# A minibinder against archaeal inosine-5'-monophosphate dehydrogenase

A methionine stands out from a strand of the target, an archaeal inosine-5'-monophosphate dehydrogenase, offering a flexible, nonpolar side chain beside a glutamate and a lysine. The starting design, a 77-residue minibinder, covers it with its second and third strands, while its fourth strand hydrogen-bonds to the target's backbone nearby.

Target sequence: MKVREMMSRPIITEDGDTIVTKIAEDMDELGVGSVVITSEGKPAGIITERDIALKVLLKDRRASEVKAKEIMAFPLVTIEAETSVDEACKLAARKRIKRLPVVEKGMLVGIVSIRDLLTRKPEYVREFYF

Starting design: SRMSLLAQYTAAIEEAIRRMKPGETAAEFDVTTPGGERLRIRLERPEIESDDPNAREFIVIAHLEDGRAFHMLAEVN

Predicted starting complex, target first:
């Protein structure tokens, strides 16, 4: 099974100069838990809800005064759409990554979560968590 | 009540796919959603396609006027 056959779509991007308030609005409006951040139109990083909680709220910063590029996880780790689900599980476990943007021809095409991967390949639960 | 934003964006993407000509590997269209929002939609053929010889797959980037973009792999039979 290839990642392209089970990935979630669509994936949302915002520019790195966008304020975190807008990122949170995107998450709420579109029901997504992560947003990919671009630099000069290219994927550069990713922001999750947890990143906002830990890097903005925990630090007592105003979301309207923080740019996305300041808190994004960088560099962005991606997988190719033709990557097997087995290889995606191994990469996620090795890198301890819960969300992997998927690319084809250098272009974003979807996203996979560790939950989706382990639902398909439960034999990897031990590798990820232990 | 009204068509959801996601459904409106999906309809615009499907319209852009219908405008592609046979043999084109990349194209860009301006499409207005049913709700009146303007999208700039880029379509590209993927490097590897479905095993179904009649399936058509497209890498889609839909740019919104507010600077957001939606990215997806779309399939049309």
């Amino acid at each position: 099974m290839k990642v392209r056959e089970m990935m979630s779509r669509p994936i949302i991007t915002e520019d790195g100069d966008t304020i975190v308030t807008k990122i949170a609005e995107d998450m709420d409006e579109l029901g997504v838990g992560s947003v990919v951040i671009t630099s000069e139109g290219k994927p550069a990083g990713i922001i999750t809800e947890r990143d906002i909680a830990l890097k903005v709220l925990l630090k007592d910063r105003r979301a309207s005064e923080v740019k996305a590029k300041e808190i994004m996880a960088f560099p962005l780790v991606t997988i190719e759409a033709e990557t097997s689900v087995d290889e995606a599980c191994k990469l996620a476990a090795r890198k301890r990554i819960k969300r992997l943007p998927v690319v084809e021809k250098g272009m974003l095409v979807g996203i996979v979560s560790i939950r989706d991967l382990l639902t398909r390949k439960p034999e990897y639960v031990r590798e990820f968590y232990f | 009540s009204r068509m959801s934003l996601l459904a409106q964006y999906t309809a615009a993407i499907e319209e852009a796919i219908r405008r592609m000509k046979p043999g084109e590997t990349a194209a860009e269209f301006d499409v207005t959603t049913p709700g009146g929002e303007r999208l700039r939609i880029r379509l590209e053929r993927p490097e590897i396609e479905s095993d179904d010889p009649n399936a058509r797959e497209f890498i889609v980037i839909a740019h919104l006027e507010d600077g957001r973009a939606f990215h997806m792999l779309a399939e049309v039979n």

All structures and binding effects described here are computed predictions, with no experiment behind them. Each trial edits the parent, meaning the best binder so far, and edits are carried forward only when the modelled interface improves.

Trial 1. Leucine goes in place of Ile48, a binder loop residue resting against the target's Glu82. The modelled interface deteriorates, and the binder can no longer be placed reliably. The two side chains are isomers, so the position of the branch may matter to this loop.

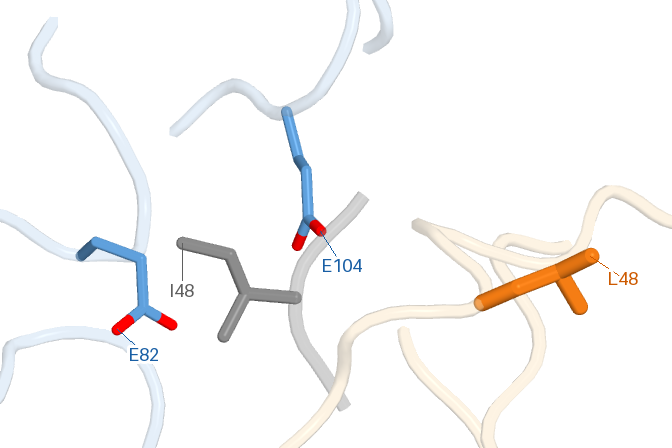
Leucine (orange) in place of Ile48 (gray), overlaid on the parent's pose, with target Glu82 and Glu104 in blue. Only one of the repeated predictions is pictured each time, with dashes for its possible hydrogen bonds; a bond that most other predictions lack is treated as absent in the text.

Trial 2. The binder takes aspartate in place of Ser50, tyrosine in place of Glu57 and aspartate in place of His71. Ser50 has no lasting contact, and Glu57 forms a salt bridge with target Arg4. His71, on the fourth strand, pairs backbones with target Ile11, hydrogen-bonds to Thr13 and lies against both and Leu108. The modelled interface deteriorates, leaving no dependable pose. Losing either the salt bridge or the histidine's fit could be responsible.

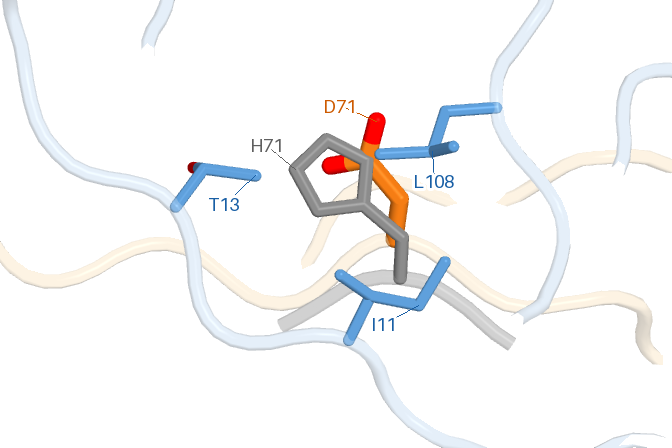
Aspartate in place of His71, with target Ile11, Thr13 and Leu108.

Trial 3. The sole edit is arginine in place of His71, whose target neighbours are Ile11, Thr13 and Leu108. The result is a poorer modelled interface and an uncertain binding position. A long, charged chain probably cannot reproduce the compact ring's combination of packing and hydrogen bonding.

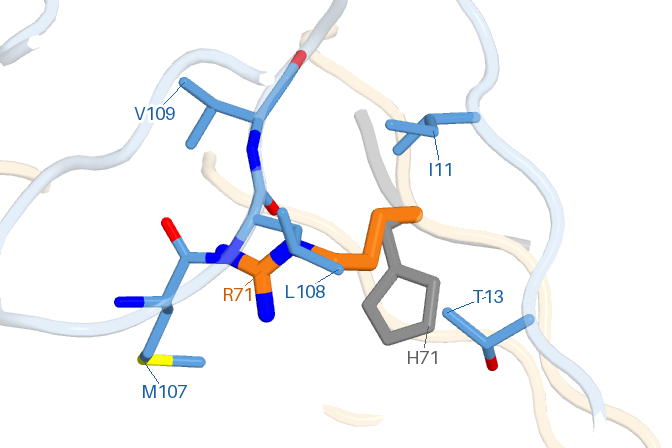
Arginine in place of His71, overlaid on the parent's pose near target Ile11, Thr13 and Leu108.

Trial 4. Aspartate in place of Glu47 accompanies lysine in place of His71. Glu47, on the second strand, touches target Lys105 and makes a backbone hydrogen bond to Glu104, while His71 engages target Thr13. The modelled interface deteriorates sharply. No trustworthy pose emerges, and although the histidine's loss is a likely contributor, the edits cannot be separated.

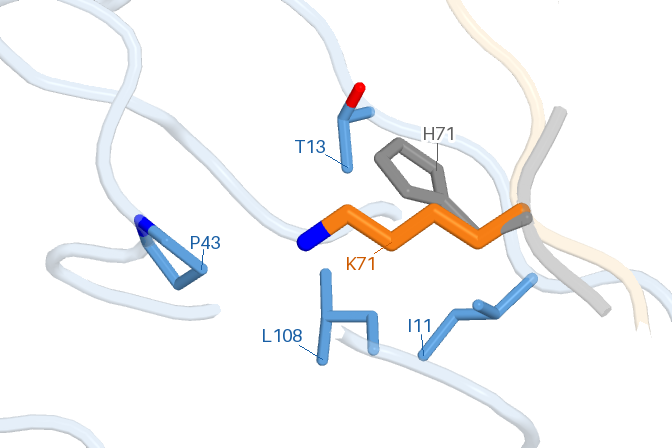
Lysine in place of His71, overlaid on the parent's pose near target Ile11, Thr13, Pro43 and Leu108.

Trial 5. Leucine stands in place of Phe70, whose ring reaches from the fourth strand to target Pro10, Ile12 and Leu30. The modelled interface improves, and this design becomes the parent. Leu70 still meets Pro10 and Ile12, while Tyr9 of the binder's first helix now reaches Leu30. The smaller side chain may let the helix settle onto this nonpolar patch.

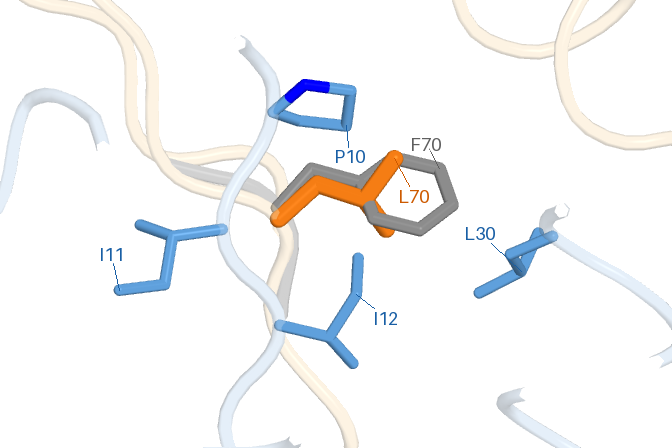
Leucine in place of Phe70, with target Pro10, Ile11, Ile12 and Leu30.

Trial 6. The edits are arginine in place of Leu5, leucine in place of Arg45 and phenylalanine in place of Glu57. On the target, the old residues respectively touch Glu29, make a backbone hydrogen bond to Lys105 and pair with Arg4. Together the edits improve the modelled interface and are carried forward. Arg5 forms a salt bridge with Glu29, Leu45 keeps the backbone bond, and Phe57 only grazes Arg4. Binder Pro46 and Ile48 also gain contact with target Glu104. The new charge pair plausibly helps, but its effect is not isolated.

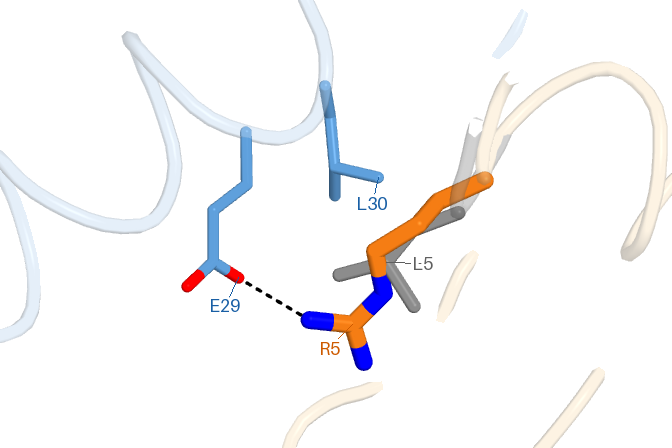
Arginine in place of Leu5, with target Glu29 and Leu30.

Trial 7. Lysine goes in place of Glu47, beside target Glu104 and Lys105, and leucine in place of His71, beside target Ile11, Thr13 and Leu108. A large deterioration of the modelled interface follows, with no reliable placement of the binder. Leucine's side chain cannot hydrogen-bond to Thr13, though the charge reversal near Lys105 may also be costly.

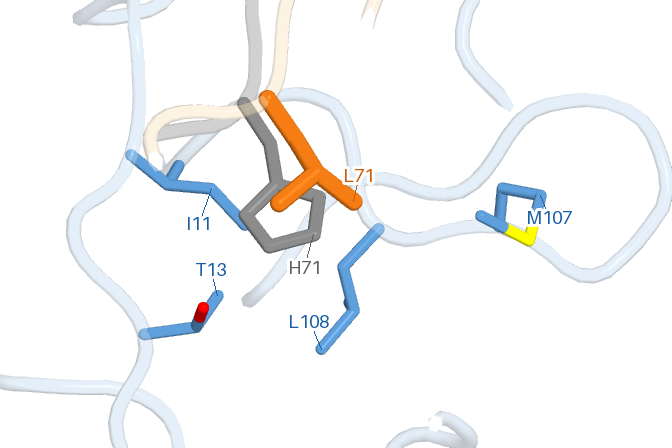
Leucine in place of His71, with target Ile11, Thr13, Met107 and Leu108.

Trial 8. The first helix receives aspartate in place of Tyr9, which leans on target Leu30. The modelled interface deteriorates severely, and the arrangement of the complex becomes uncertain. A short, charged group is presumably a poor substitute for an aromatic ring against leucine.

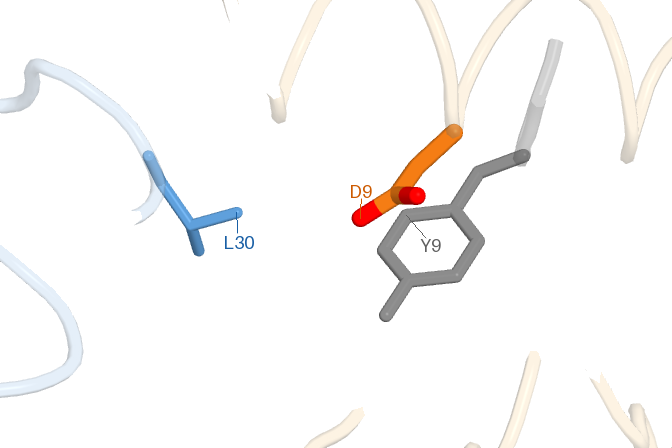
Aspartate in place of Tyr9, with target Leu30.

Trial 9. This trial puts leucine in place of Arg5, glutamate in place of Phe57 and glutamine in place of Met72. In the parent, Arg5 pairs with target Glu29, Phe57 brushes target Arg4, and Met72 lies along target Arg9 and Pro10. The modelled interface deteriorates greatly. The Glu29 salt bridge goes, the Arg4 bridge returns, and backbone hydrogen bonds to target Glu104 and Lys105 disappear. Gln72 keeps methionine's neighbours but may be too polar for them, one of several possible causes.

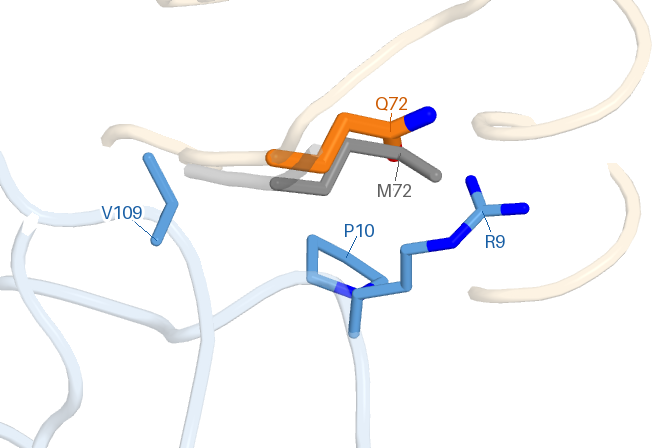
Glutamine in place of Met72, with target Arg9, Pro10 and Val109.

Trial 10. The third strand takes leucine in place of Ile59, which nestles among target Glu104, Lys105, Met107 and Val109. The modelled interface deteriorates markedly. Leu59 retains only Met107 and Val109. Binder Arg5 loses its salt bridge and Leu45 its backbone bond, although binder Glu14 gains a bridge to target Arg9. Isoleucine's branch near the backbone probably suits both the strand and this surface.

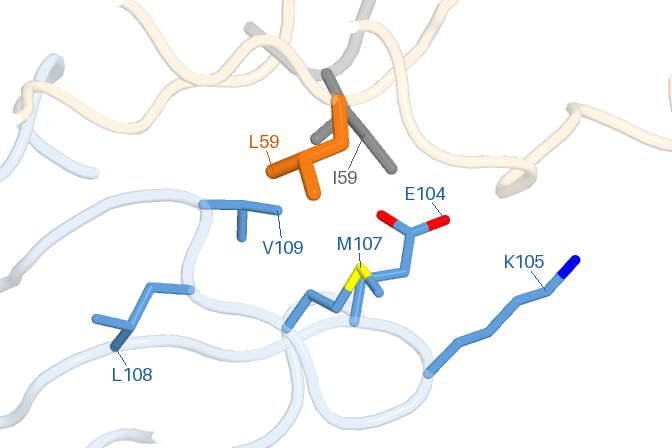
Leucine in place of Ile59, with target Glu104, Lys105, Met107 and Val109.

Trial 11. Glutamate in place of Phe57, which skims target Arg4, is combined with leucine in place of Ile59, which spans target Glu104, Lys105, Met107 and Val109. The modelled interface deteriorates, though less than with Leu59 alone. Leu59 now touches only Met107, while Glu57 forms a salt bridge with Arg4 that seems to offset part of the loss.

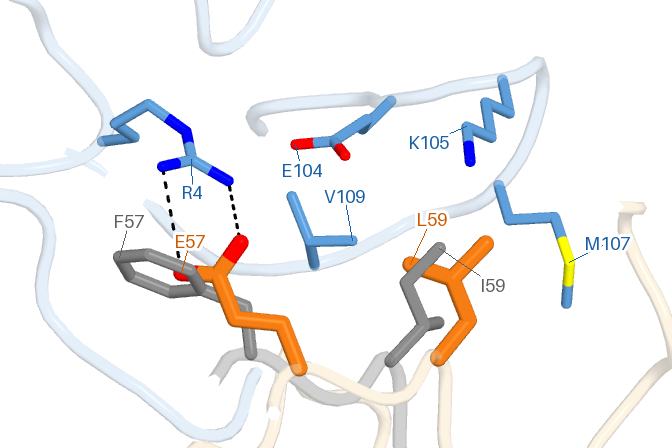
Leucine in place of Ile59 and glutamate in place of Phe57, with target Arg4, Met107 and Val109.

Trial 12. Glutamine goes in place of Pro46, a second-strand residue against target Glu104, and glutamate in place of Phe57, at the fringe of target Arg4. The modelled interface improves, so both edits enter the parent. Glu57 recovers its salt bridge, and Gln46 lightly touches target Lys105 and Met107. Binder residues 45 and 47 give up their backbone bonds to the target, while Arg5 and Leu6 gain contact with target Leu30. The charge pair and a backbone freed from proline may both contribute.

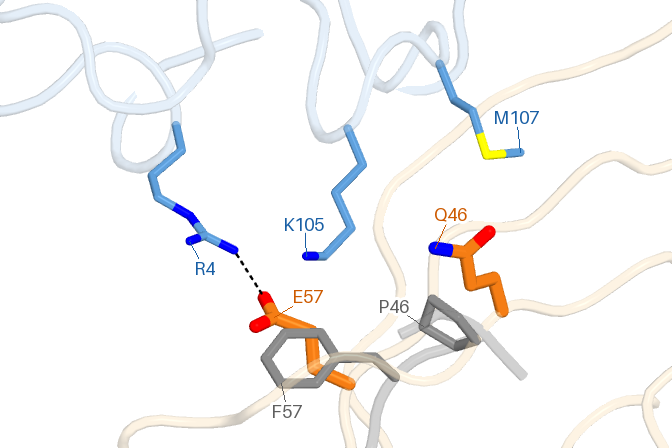
Glutamine in place of Pro46 and glutamate in place of Phe57, with the old binder overlaid on the new pose near target Arg4, Lys105 and Met107.

Trial 13. The edit is glutamate in place of Leu70, which sits on target Pro10 and Ile12. The modelled interface deteriorates steeply, and no convincing pose remains. Burying a carboxylate against these nonpolar residues would probably strip it of water with little compensation.

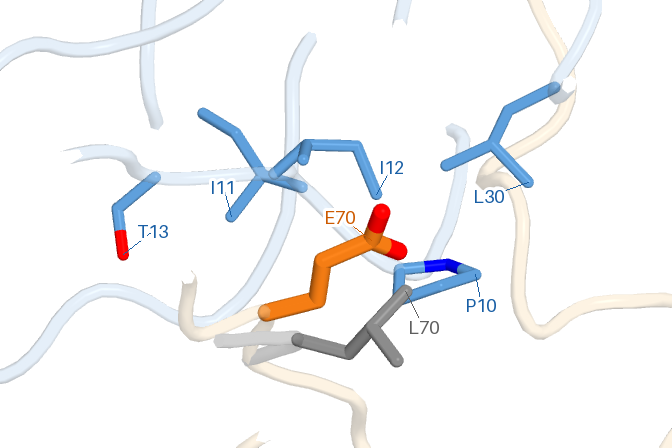
Glutamate in place of Leu70, overlaid on the parent's pose near target Pro10, Ile12 and Leu30.

Trial 14. The fourth strand receives tyrosine in place of both Met72 and Leu73. Met72 touches target Arg9 and Pro10; Leu73 touches target Met7 and Val109, pairing backbones with the latter. The outcome is a much poorer modelled interface. Tyr72 keeps the same neighbours, while Tyr73 adds hydrogen bonds to target Arg9 and Glu104 but loses the backbone pairing. Binder Asp66 also loses a salt bridge to target Lys22. The added bulk may displace the strand.

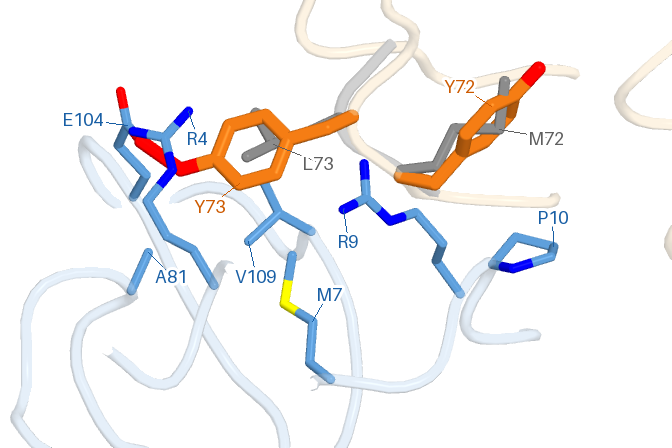
Tyrosines in place of Met72 and Leu73, with target Arg4, Met7, Arg9, Pro10, Glu104 and Val109.

Trial 15. Tryptophan in place of Leu6 comes with valine in place of both Gln46 and Ile59. Leu6 covers target Pro10 and Leu30, Gln46 grazes target Lys105 and Met107, and Ile59 meets those two along with Glu104 and Val109. The modelled interface deteriorates substantially. Trp6 spreads over target residues 9 to 12 and Leu30, but binder Leu70 loses target Ile12, and Val59 loses Lys105. Val46 rests on Met107. Crowding by the indole or underfilling at position 59 could explain the result.

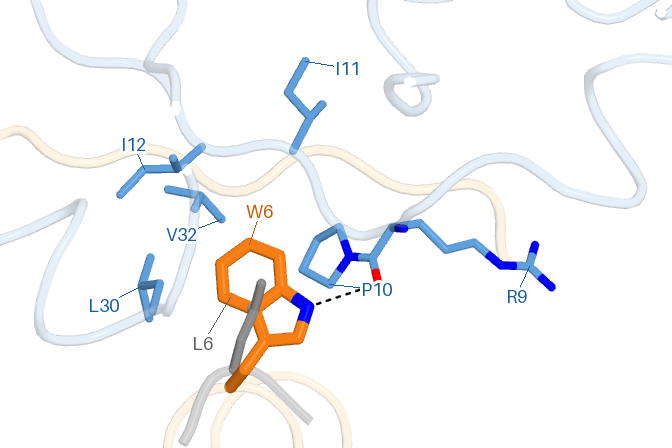
Tryptophan in place of Leu6, with target Arg9, Pro10, Ile11, Ile12 and Leu30.

Trial 16. Methionine goes in place of Arg68, a fourth-strand residue that touches target Glu14 and forms salt bridges with Asp26 and Glu29, close to the positive charge of Lys22. The modelled interface improves, and the edit is kept. Met68 lies against target Ile12, Glu14, Asp26 and Leu30. Added nonpolar contact and relief from repulsion by Lys22 apparently outweigh the lost bridges, even though binder Asp66 now sits near the target's acidic Glu14 and Asp26.

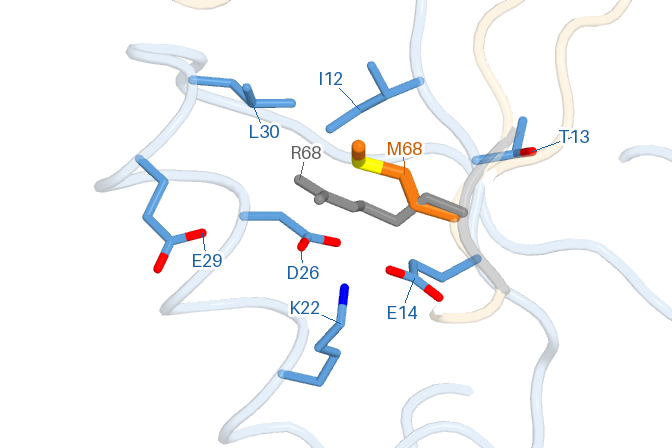
Methionine in place of Arg68, with target Ile12, Glu14, Lys22, Asp26, Glu29 and Leu30.

Trial 17. The binder takes leucine in place of Ala69, which pairs backbones with target Thr13, and isoleucine in place of Leu70, which covers target Pro10 and Ile12. The modelled interface deteriorates sharply. Both positions keep their partners, so local contacts do not explain this. Farther along, Met72 loses target Arg9 and Leu73 its backbone bond to target Val109, suggesting a shifted strand. Binder Glu14 also loses its bridge to Arg9.

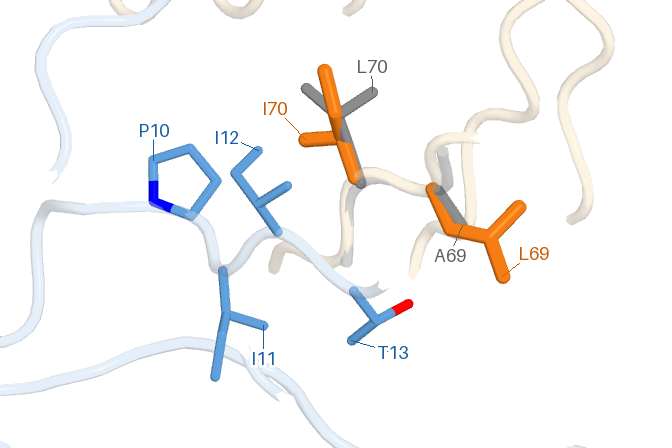
Leucine in place of Ala69 and isoleucine in place of Leu70, with target Pro10, Ile11, Ile12 and Thr13.

Trial 18. Glutamate stands in place of Ala26, a first-strand residue with no persistent target contact. The modelled interface is essentially unchanged, and the parent stays. Glu26 finds no steady partner either, probably because it lies away from the site.

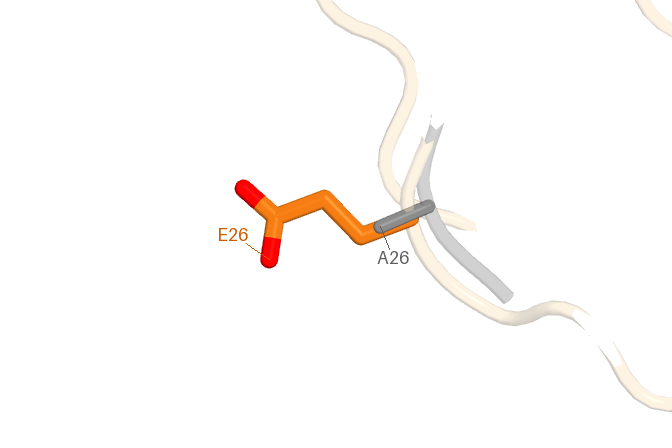
Glutamate in place of Ala26, with no target residue near enough to draw.

Trial 19. Phenylalanine goes in place of Met72, alongside target Arg9 and Pro10. The modelled interface holds about level, and the edit is not kept. Phe72 has the same partners, binder Thr10 gains target Pro10, and binder Leu70 loses target Ile12. The position seems to tolerate a nonpolar ring without profiting from it.

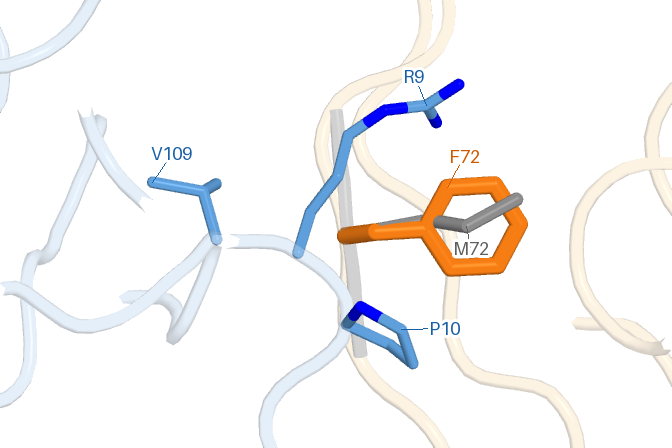
Phenylalanine in place of Met72, with target Arg9, Pro10 and Val109.

The best design overall comes from trial 16, and its confidently modelled interface is greatly improved over the start. Its new residues are Arg5, Leu45, Gln46, Met68 and Leu70, with position 57 back at its original glutamate.

Final design: SRMSRLAQYTAAIEEAIRRMKPGETAAEFDVTTPGGERLRIRLELQEIESDDPNAREFIVIAHLEDGMALHMLAEVN

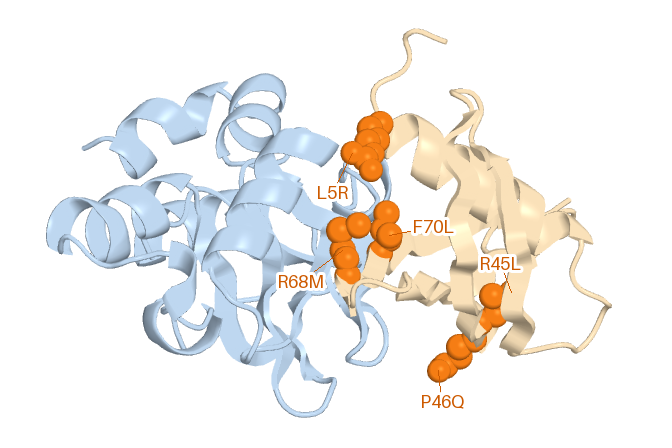
The whole final complex, with the target pale blue, the binder pale orange and side chains that differ from the start as orange spheres.

Against this target, the predictions favor a binder strand that pairs with the backbone of target Ile11, Thr13 and Val109, with histidine at binder position 71 hydrogen-bonding to Thr13. They favor nonpolar cover for the target's Pro10, Ile12 and Leu30, supplied by binder Met68, Leu70, Leu6 and Tyr9. Shape appears to matter as much as hydrophobicity: isoleucine is preferred to leucine at binder positions 48 and 59, the latter against target Met107 and Val109, while position 72 accepts methionine or phenylalanine. At the rim, binder Glu57 and Arg5 complement target Arg4 and Glu29, although Arg5's own contribution is not isolated.

The predictions disfavor acidic side chains at binder positions 9 and 70, and arginine at 71. Other replacements of His71, and extra bulk at positions 6, 69 and 73, also look unfavorable, though these are seen only alongside other edits.